The nanobody covers a patch of loops and adjoining helix on a DUF192 domain-containing protein from Thermanaerosceptrum fracticalcis, a surface that mixes aromatic, aliphatic and basic side chains. All structures and outcomes here are computed predictions, not measurements.

The target sequence is: MNLEIVIAKEGQVIGNRIRLAVTFWQRLKGLLGTKSLAEGQGLLLRPCSQVHTWLMGYTIDVVFLDEYNRIVGLEQNMKAGQVSPKYHKSWQVLELPSGSVEKYNLRRGDFLEILYSS

The starting nanobody is: QVQLVETGGGLVQAGGSLRLSCAASGSTSSIVAMGWFRQAPGKEREFVATILVSDGSTYYADSVKGRFTISRDNGKNMVYLQMHSLKPEDTAIYYCAALVLESDDDLTWKEYWGQGTQVTVSS

This is the structural model for those sequences.
């Protein structure tokens, strides 16, 4: 089941080809084997409170969300070979192209909208 | 809970070769990946290479592709970095590191680091 979702903030789309990772293996694999994230692409991991970039060769922005889709943490420009802090209030994590946090003015406390395509 | 010990650093002329070794001990069954990082004076620590424990897949920084090879011993928690065609720009302290899965419920991770070994490449 390859569900792609749309994620927005206050009606502004921040990703329209976001993949969902919910099984243990999907979450463990993450972005393994990818060369980059293109505009509109991303990965939403659920459940998740911490990520790493040890098996990838590019930078990403990371958004930590609670179960109500509120931003509880942000890690901008995570380079290869890093481990994020653990965000205890995080239920899910959104991985986006580097620069997305600044481009869409994502801040702690903001709510995101998760829209499943039908 | 994981200890890492690097060996094999030293002084080498440009164009030369050097092999670094790293031994992991302690609670090693939860190690998911091992890798090499380096830090030159006045710079941030940077990624060099990683190897995935489960299938041996490798990943390299662009600056070392084709010159460095990471490898791992079968059945042992030893990892190696074979360095060829060394340049003065490769001069740094090289750190072995291990990535451990601490909890698979919410996927939490811990990094373990060695003390580092100096590699100096003279021109």
């Amino acid at each position: 089941m390859n569900l792609e979702i749309v994620i927005a903030k206050e009606g502004q789309v921040i990703g329209n080809r976001i993949r969902l990772a919910v099984t243990f293996w999907q979450r463990l694999k993450g972005l393994l084997g990818t060369k980059s994230l293109a505009e509109g692409q991303g990965l939403l991991l659920r459940p998740c409170s911490q990520v790493h970039t040890w098996l990838m060769g590019y930078t990403i922005d990371v958004v930590f969300l609670d179960e109500y889709n509120r931003i509880v943490g942000l890690e901008q420009n995570m380079k290869a070979g890093q481990v994020s802090p653990k965000y205890h209030k995080s239920w899910q994590v959104l991985e986006l192209p580097s620069g997305s946090v600044e481009k869409y003015n994502l801040r702690r406390g903001d709510f995101l909208e998760i829209l499943y395509s039908s | 809970q994981v200890q890492l010990v690097e060996t094999g650093g030293g002084l080498v002329q440009a164009g030369g070769s050097l092999r670094l070794s790293c031994a992991a001990s302690g609670s090693t069954s939860s190690i998911v990946a091992m890798g090499w990082f380096r830090q030159a004076p006045g710079k941030e620590r940077e990624f060099v290479a990683t190897i995935l424990v489960s299938d041996g897949s490798t990943y390299y920084a662009d600056s070392v592709k084709g010159r460095f090879t990471i490898s791992r011993d079968n059945g042992k928690n030893m990892v190696y970095l074979q360095m060829h065609s060394l340049k003065p720009e490769d001069t740094a302290i090289y750190y072995c590191a291990a990535l451990v899965l601490e909890s698979d419920d919410d996927l939490t991770w811990k990094e373990y680091w060695g003390q580092g070994t100096q590699v100096t490449v003279s021109s």

Numbering runs sequentially along each chain, without an antibody scheme. Every mutation is in the nanobody, and each candidate is built on and compared with the incumbent, the best design so far.

What does L107→G + W109→D do to binding? It is predicted to impair it severely. In the starting CDR3, L107 rests against target F24 and R27, while W109 contacts target L28, Q50, V51 and H52. The candidate has no reliable pose, plausibly because glycine and aspartate strip away so much nonpolar surface.

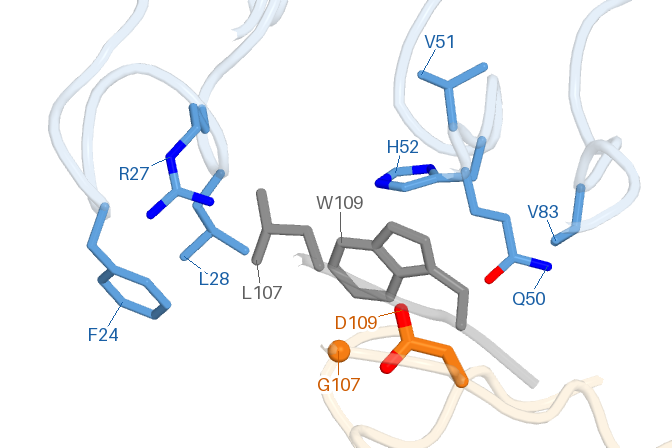
L107→G + W109→D is overlaid on the earlier pose near target F24, R27, L28 and H52, with old side chains gray, new ones orange and target residues blue. These views use one predicted model apiece and draw its polar contacts as dashes; the text counts only contacts that most of the models share.

Is L107→P + E111→Y a gain-of-affinity change? No, predicted affinity falls sharply, and the binding mode becomes uncertain. In CDR3, E111 hydrogen-bonds to target W54 and lies against V83. Tyrosine may be too bulky there, but this pair cannot separate its effect from proline's.

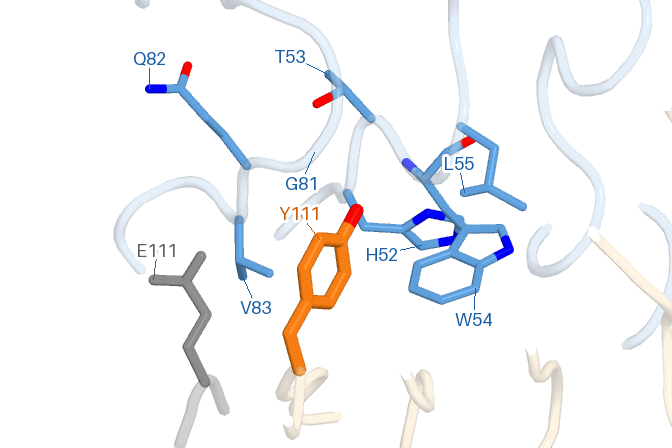
E111→Y is shown near target W54, G81 and V83.

Is A33→V + L107→P affinity-enhancing, affinity-reducing or neutral? Affinity-enhancing in the prediction, so it becomes the incumbent. In CDR1, valine keeps alanine's contact with target W54 and also reaches L55, while framework W113 joins in against target W54. Proline gives up target F24 and R27 and only grazes K86. Nanobody D104 and D105 lose their contacts too, and E111 its hydrogen bond. Better packing around target W54 may outweigh these losses, though neither mutation is tested alone.

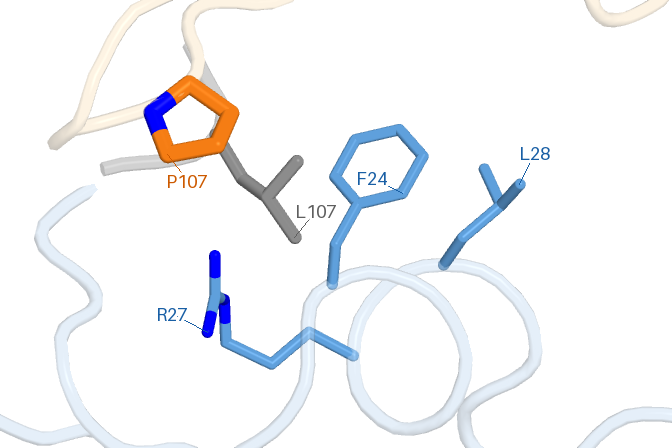
L107→P is shown beside target F24, R27 and L28.

Is T108→L + E111→F harmful or helpful? Very harmful, according to the model, which cannot place the nanobody confidently. Leucine cannot make the hydrogen bond from CDR3's T108 to target K86. Phenylalanine again puts a ring beside target W54 and V83, strengthening the suspicion that position 111 has little room.

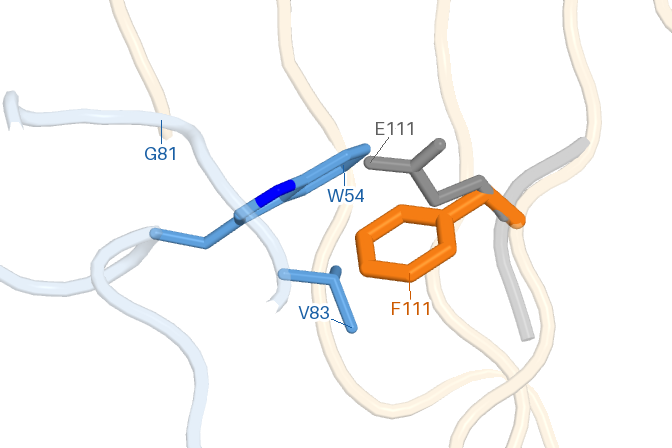
E111→F is overlaid on the earlier pose near target W54, G81 and V83.

How does L99→V + D106→H + T108→D affect binding? Modelled binding is much weaker, with no dependable pose. In CDR3, L99 lies against target H52 and W54, and valine has less reach. Histidine removes the negative charge that pairs D106 with target K86, and aspartate at 108 evidently does not rescue the combination.

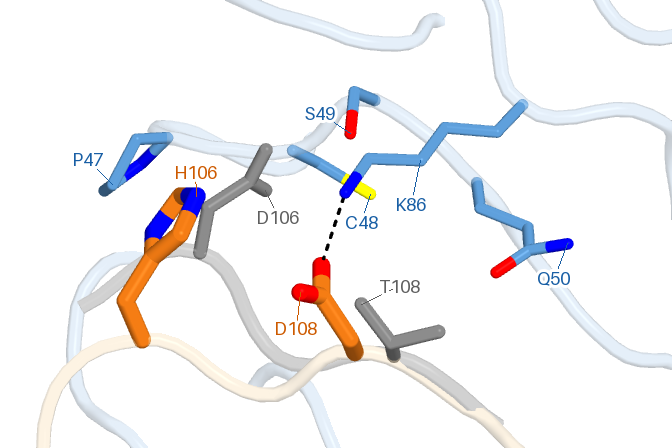
D106→H + T108→D is shown near target S49, Q50 and K86.

Does V33→L + Y59→R + P107→R gain affinity? No, predicted affinity is about unchanged, and the incumbent stays. L33 still touches target W54 and L55. In CDR2, R59 keeps target L55 but trades L32 for a hydrogen bond to the T34 backbone. R107 reaches target F24 but sits near the like-charged R27. Nanobody D55 pairs with target K29, while nanobody L52 and W113 lose contacts, so gains and losses may cancel.

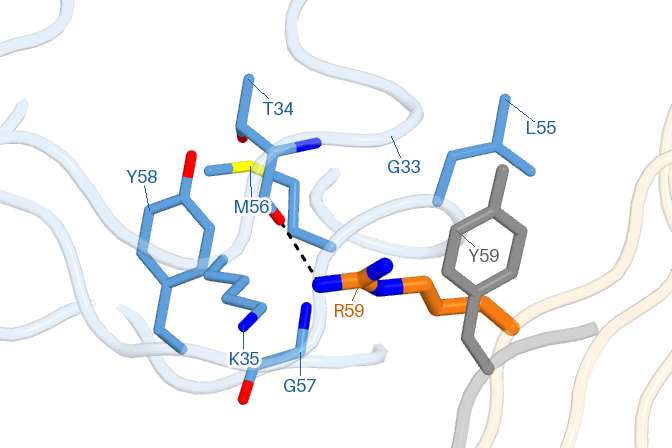
Y59→R is shown near target T34, L55 and M56.

Does T50→E + L52→K + W109→Y enhance affinity, reduce it or leave it alone? It greatly reduces predicted affinity and leaves the pose unresolved. In CDR2, T50 hydrogen-bonds to the backbone of target W54, and L52 touches target L55. Placing charges against these nonpolar residues could be costly, as could shrinking the ring that spans target L28 and H52.

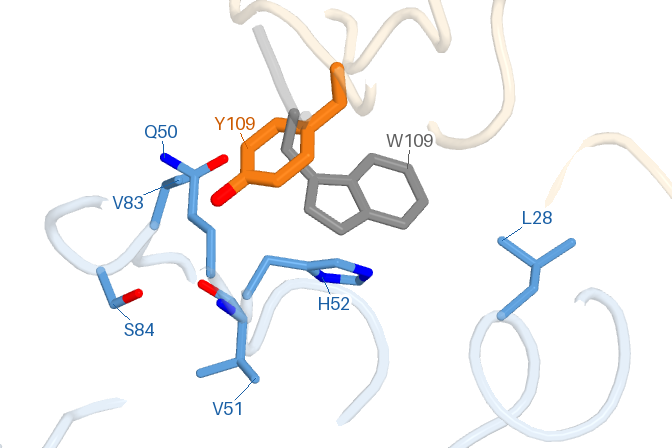
W109→Y is overlaid on the earlier pose near target L28, Q50 and H52.

Does Y59→W + L99→G + D105→Y hurt or help? It apparently hurts badly, with no credible complex predicted. Nanobody D105 has no stable contact to lose, and tryptophan enlarges the ring facing target L32 and L55. Glycine is the likeliest culprit, since it removes the whole side chain from target H52 and W54.

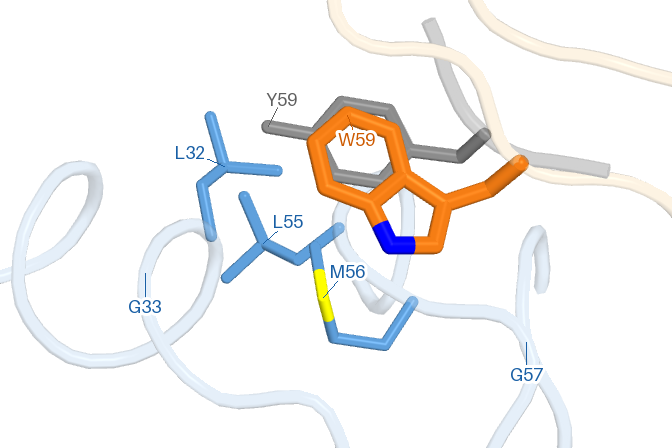
Y59→W is shown near target L32, L55 and M56.

What happens to binding with V33→Y + L99→H + T108→Q? It is expected to suffer heavily, and no clear pose emerges. Two aliphatic neighbors of target W54 become rings with polar groups, which may crowd it. Glutamine also lengthens the hydrogen-bonding partner of target K86.

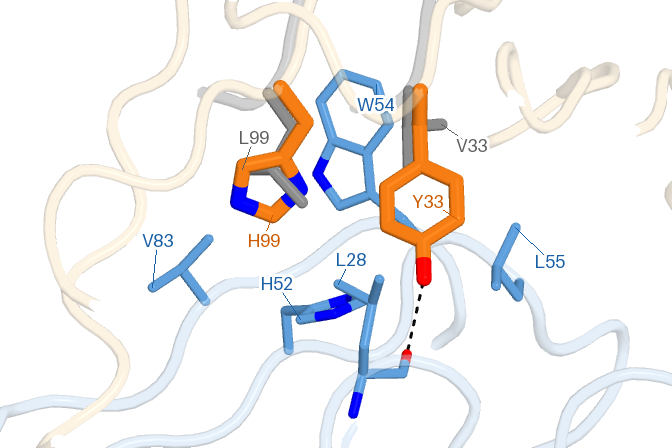
V33→Y + L99→H is shown around target H52, W54 and L55.

Is L52→D + V53→T a gain in affinity? No, computed affinity is essentially the same, and neither mutation is kept. D52 retains target L55 and forms a salt bridge with K29, to which nanobody S54 now hydrogen-bonds. Position 53 makes no lasting contact either way. The new bonds may only repay the cost of pulling charged groups from water.

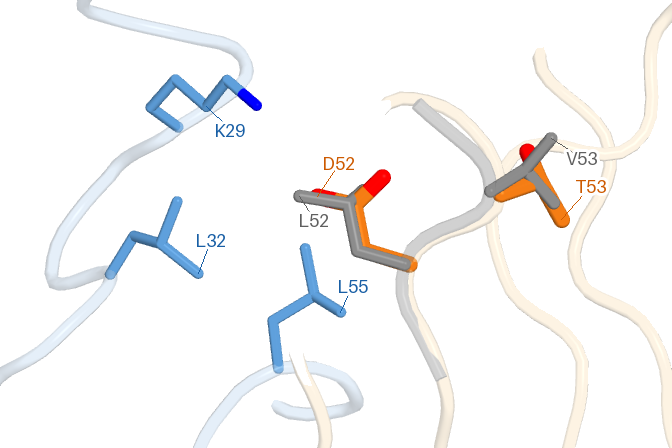
L52→D + V53→T is shown near target K29, L32 and L55.

Should D106→S + W109→S be classed as enhancing, reducing or neutral? Strongly affinity-reducing, by prediction. S106 loses the salt bridge to target K86 and only brushes S49. S109 keeps the backbone hydrogen bond to target Q50 but loses L28 and H52. That bond and a new salt bridge from nanobody D55 to target K29 apparently cannot replace the two side chains.

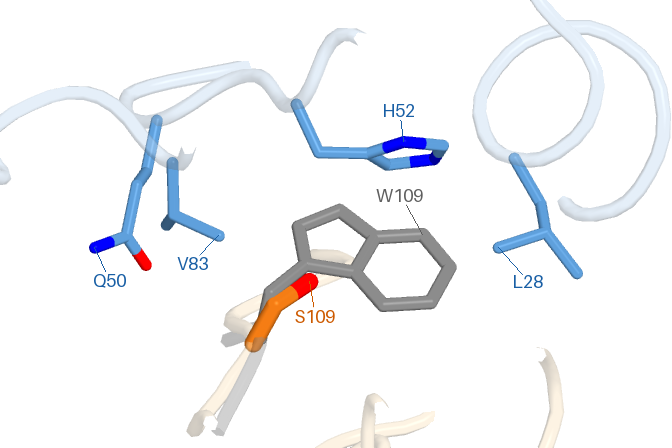
W109→S is shown near target L28, Q50 and H52.

Is L99→I + L101→F + T108→V harmful or helpful? Harmful, the model suggests. I99 still meets target H52 and W54, and CDR3's F101 meets target F24 as leucine did. Valine resembles threonine in shape but lacks its hydroxyl, so the hydrogen bond to target K86 disappears. That is the clearest loss, though isoleucine may also fit less well.

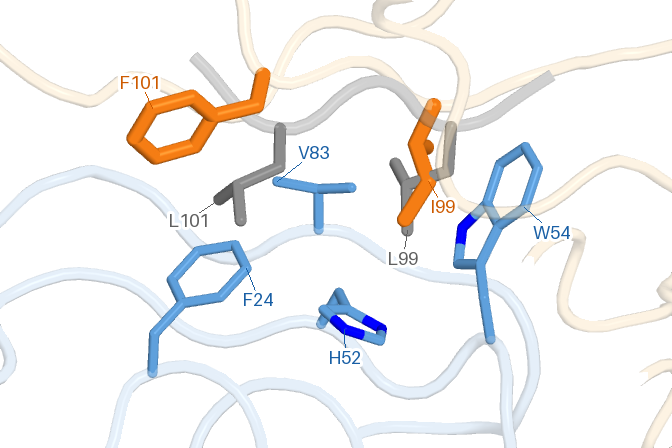
L99→I + L101→F is shown near target F24, H52 and W54.

What does L52→D + L101→F + E111→Q do to binding? It enhances predicted binding, and all three mutations enter the new incumbent. D52 and nanobody S54 again engage target K29, F101 sets an aromatic ring against target F24, and Q111 keeps target W54 and V83 without glutamate's charge. Nanobody Y59 adds target M56, and T108 hydrogen-bonds to target Q50. The first two mutations have appeared in candidates that did not improve, so glutamine or the combination may be responsible.

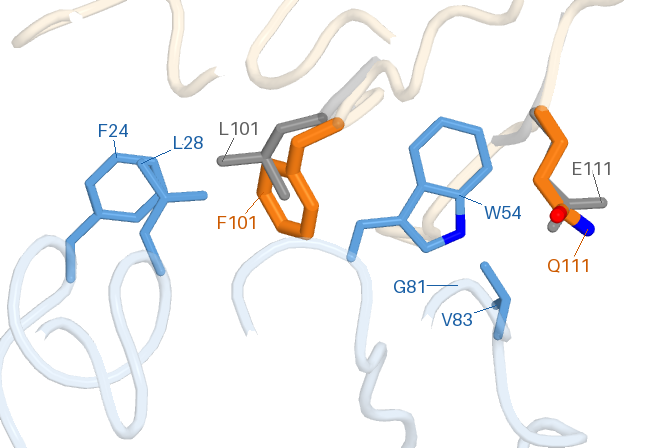
L101→F + E111→Q is shown near target F24, W54 and V83.

Does D52→M + A98→Y raise affinity? No, it lowers predicted affinity. Methionine touches target K29 and L55 but cannot form the salt bridge, and CDR3's Y98 only skims target W54, as alanine did. Nanobody S54 and T108 lose their hydrogen bonds. New contacts, including framework E44 with target K79, do not seem to compensate, although tyrosine may share the blame.

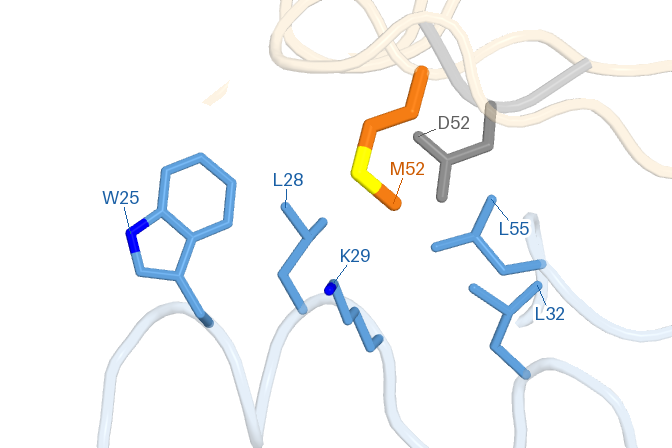
D52→M is shown near target W25, K29 and L55.

Is Y59→G + L99→N enhancing, reducing or neutral? Predicted affinity is sharply reduced, with no trustworthy pose. Glycine removes the ring covering target L32, L55 and M56, while asparagine puts a polar amide against target H52 and W54. Both plausibly erode the nonpolar interface.

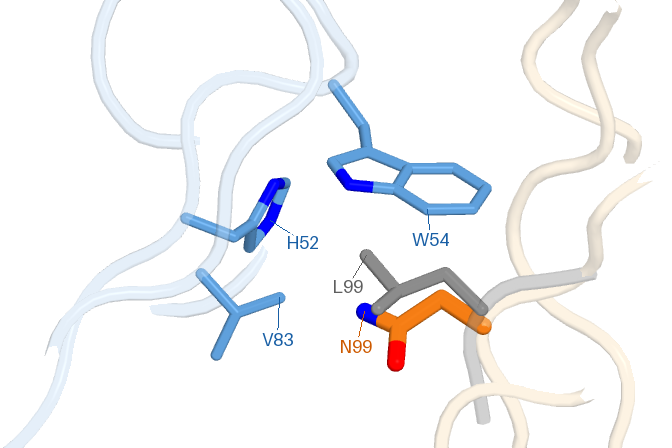
L99→N is overlaid on the earlier pose near target H52, W54 and V83.

The best design overall carries A33→V + L52→D + L101→F + L107→P + E111→Q. It is predicted to bind far better than the start, with moderate confidence in its interface.

Its sequence is: QVQLVETGGGLVQAGGSLRLSCAASGSTSSIVVMGWFRQAPGKEREFVATIDVSDGSTYYADSVKGRFTISRDNGKNMVYLQMHSLKPEDTAIYYCAALVFESDDDPTWKQYWGQGTQVTVSS

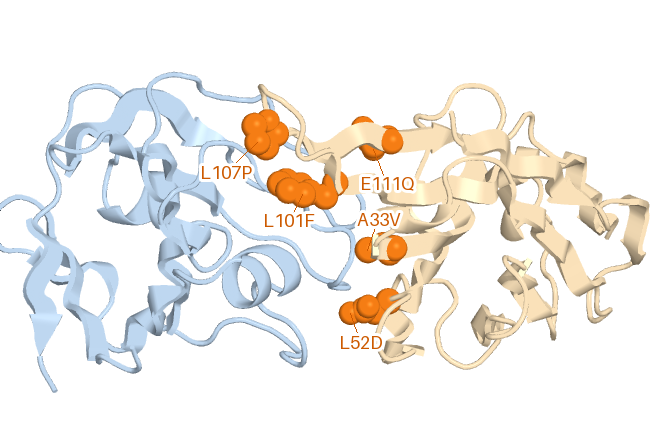
The final complex shows the target in pale blue, the nanobody in pale orange and side chains changed from the start as orange spheres.

The predictions favor a binder that encloses target W54, here using V33, F37, T50, A97, L99, Q111 and W113. They favor a modest aliphatic residue at 33, leucine at 99 and glutamine rather than an aromatic ring at 111. Large rings suit the surrounding surface: Y59 over target L32, L55 and M56, F101 against target F24, and W109 across target L28 and H52.

Polar partners complete the modelled interface, with nanobody D52 and D55 at target K29, D106 at target K86 and the T108 hydroxyl at target Q50. Every candidate that replaces L99, T108, W109 or D106 fares worse, although always with other mutations present. The predictions therefore argue against hollowing out the nonpolar contacts, crowding target W54 or removing the acidic partners of the target's lysines.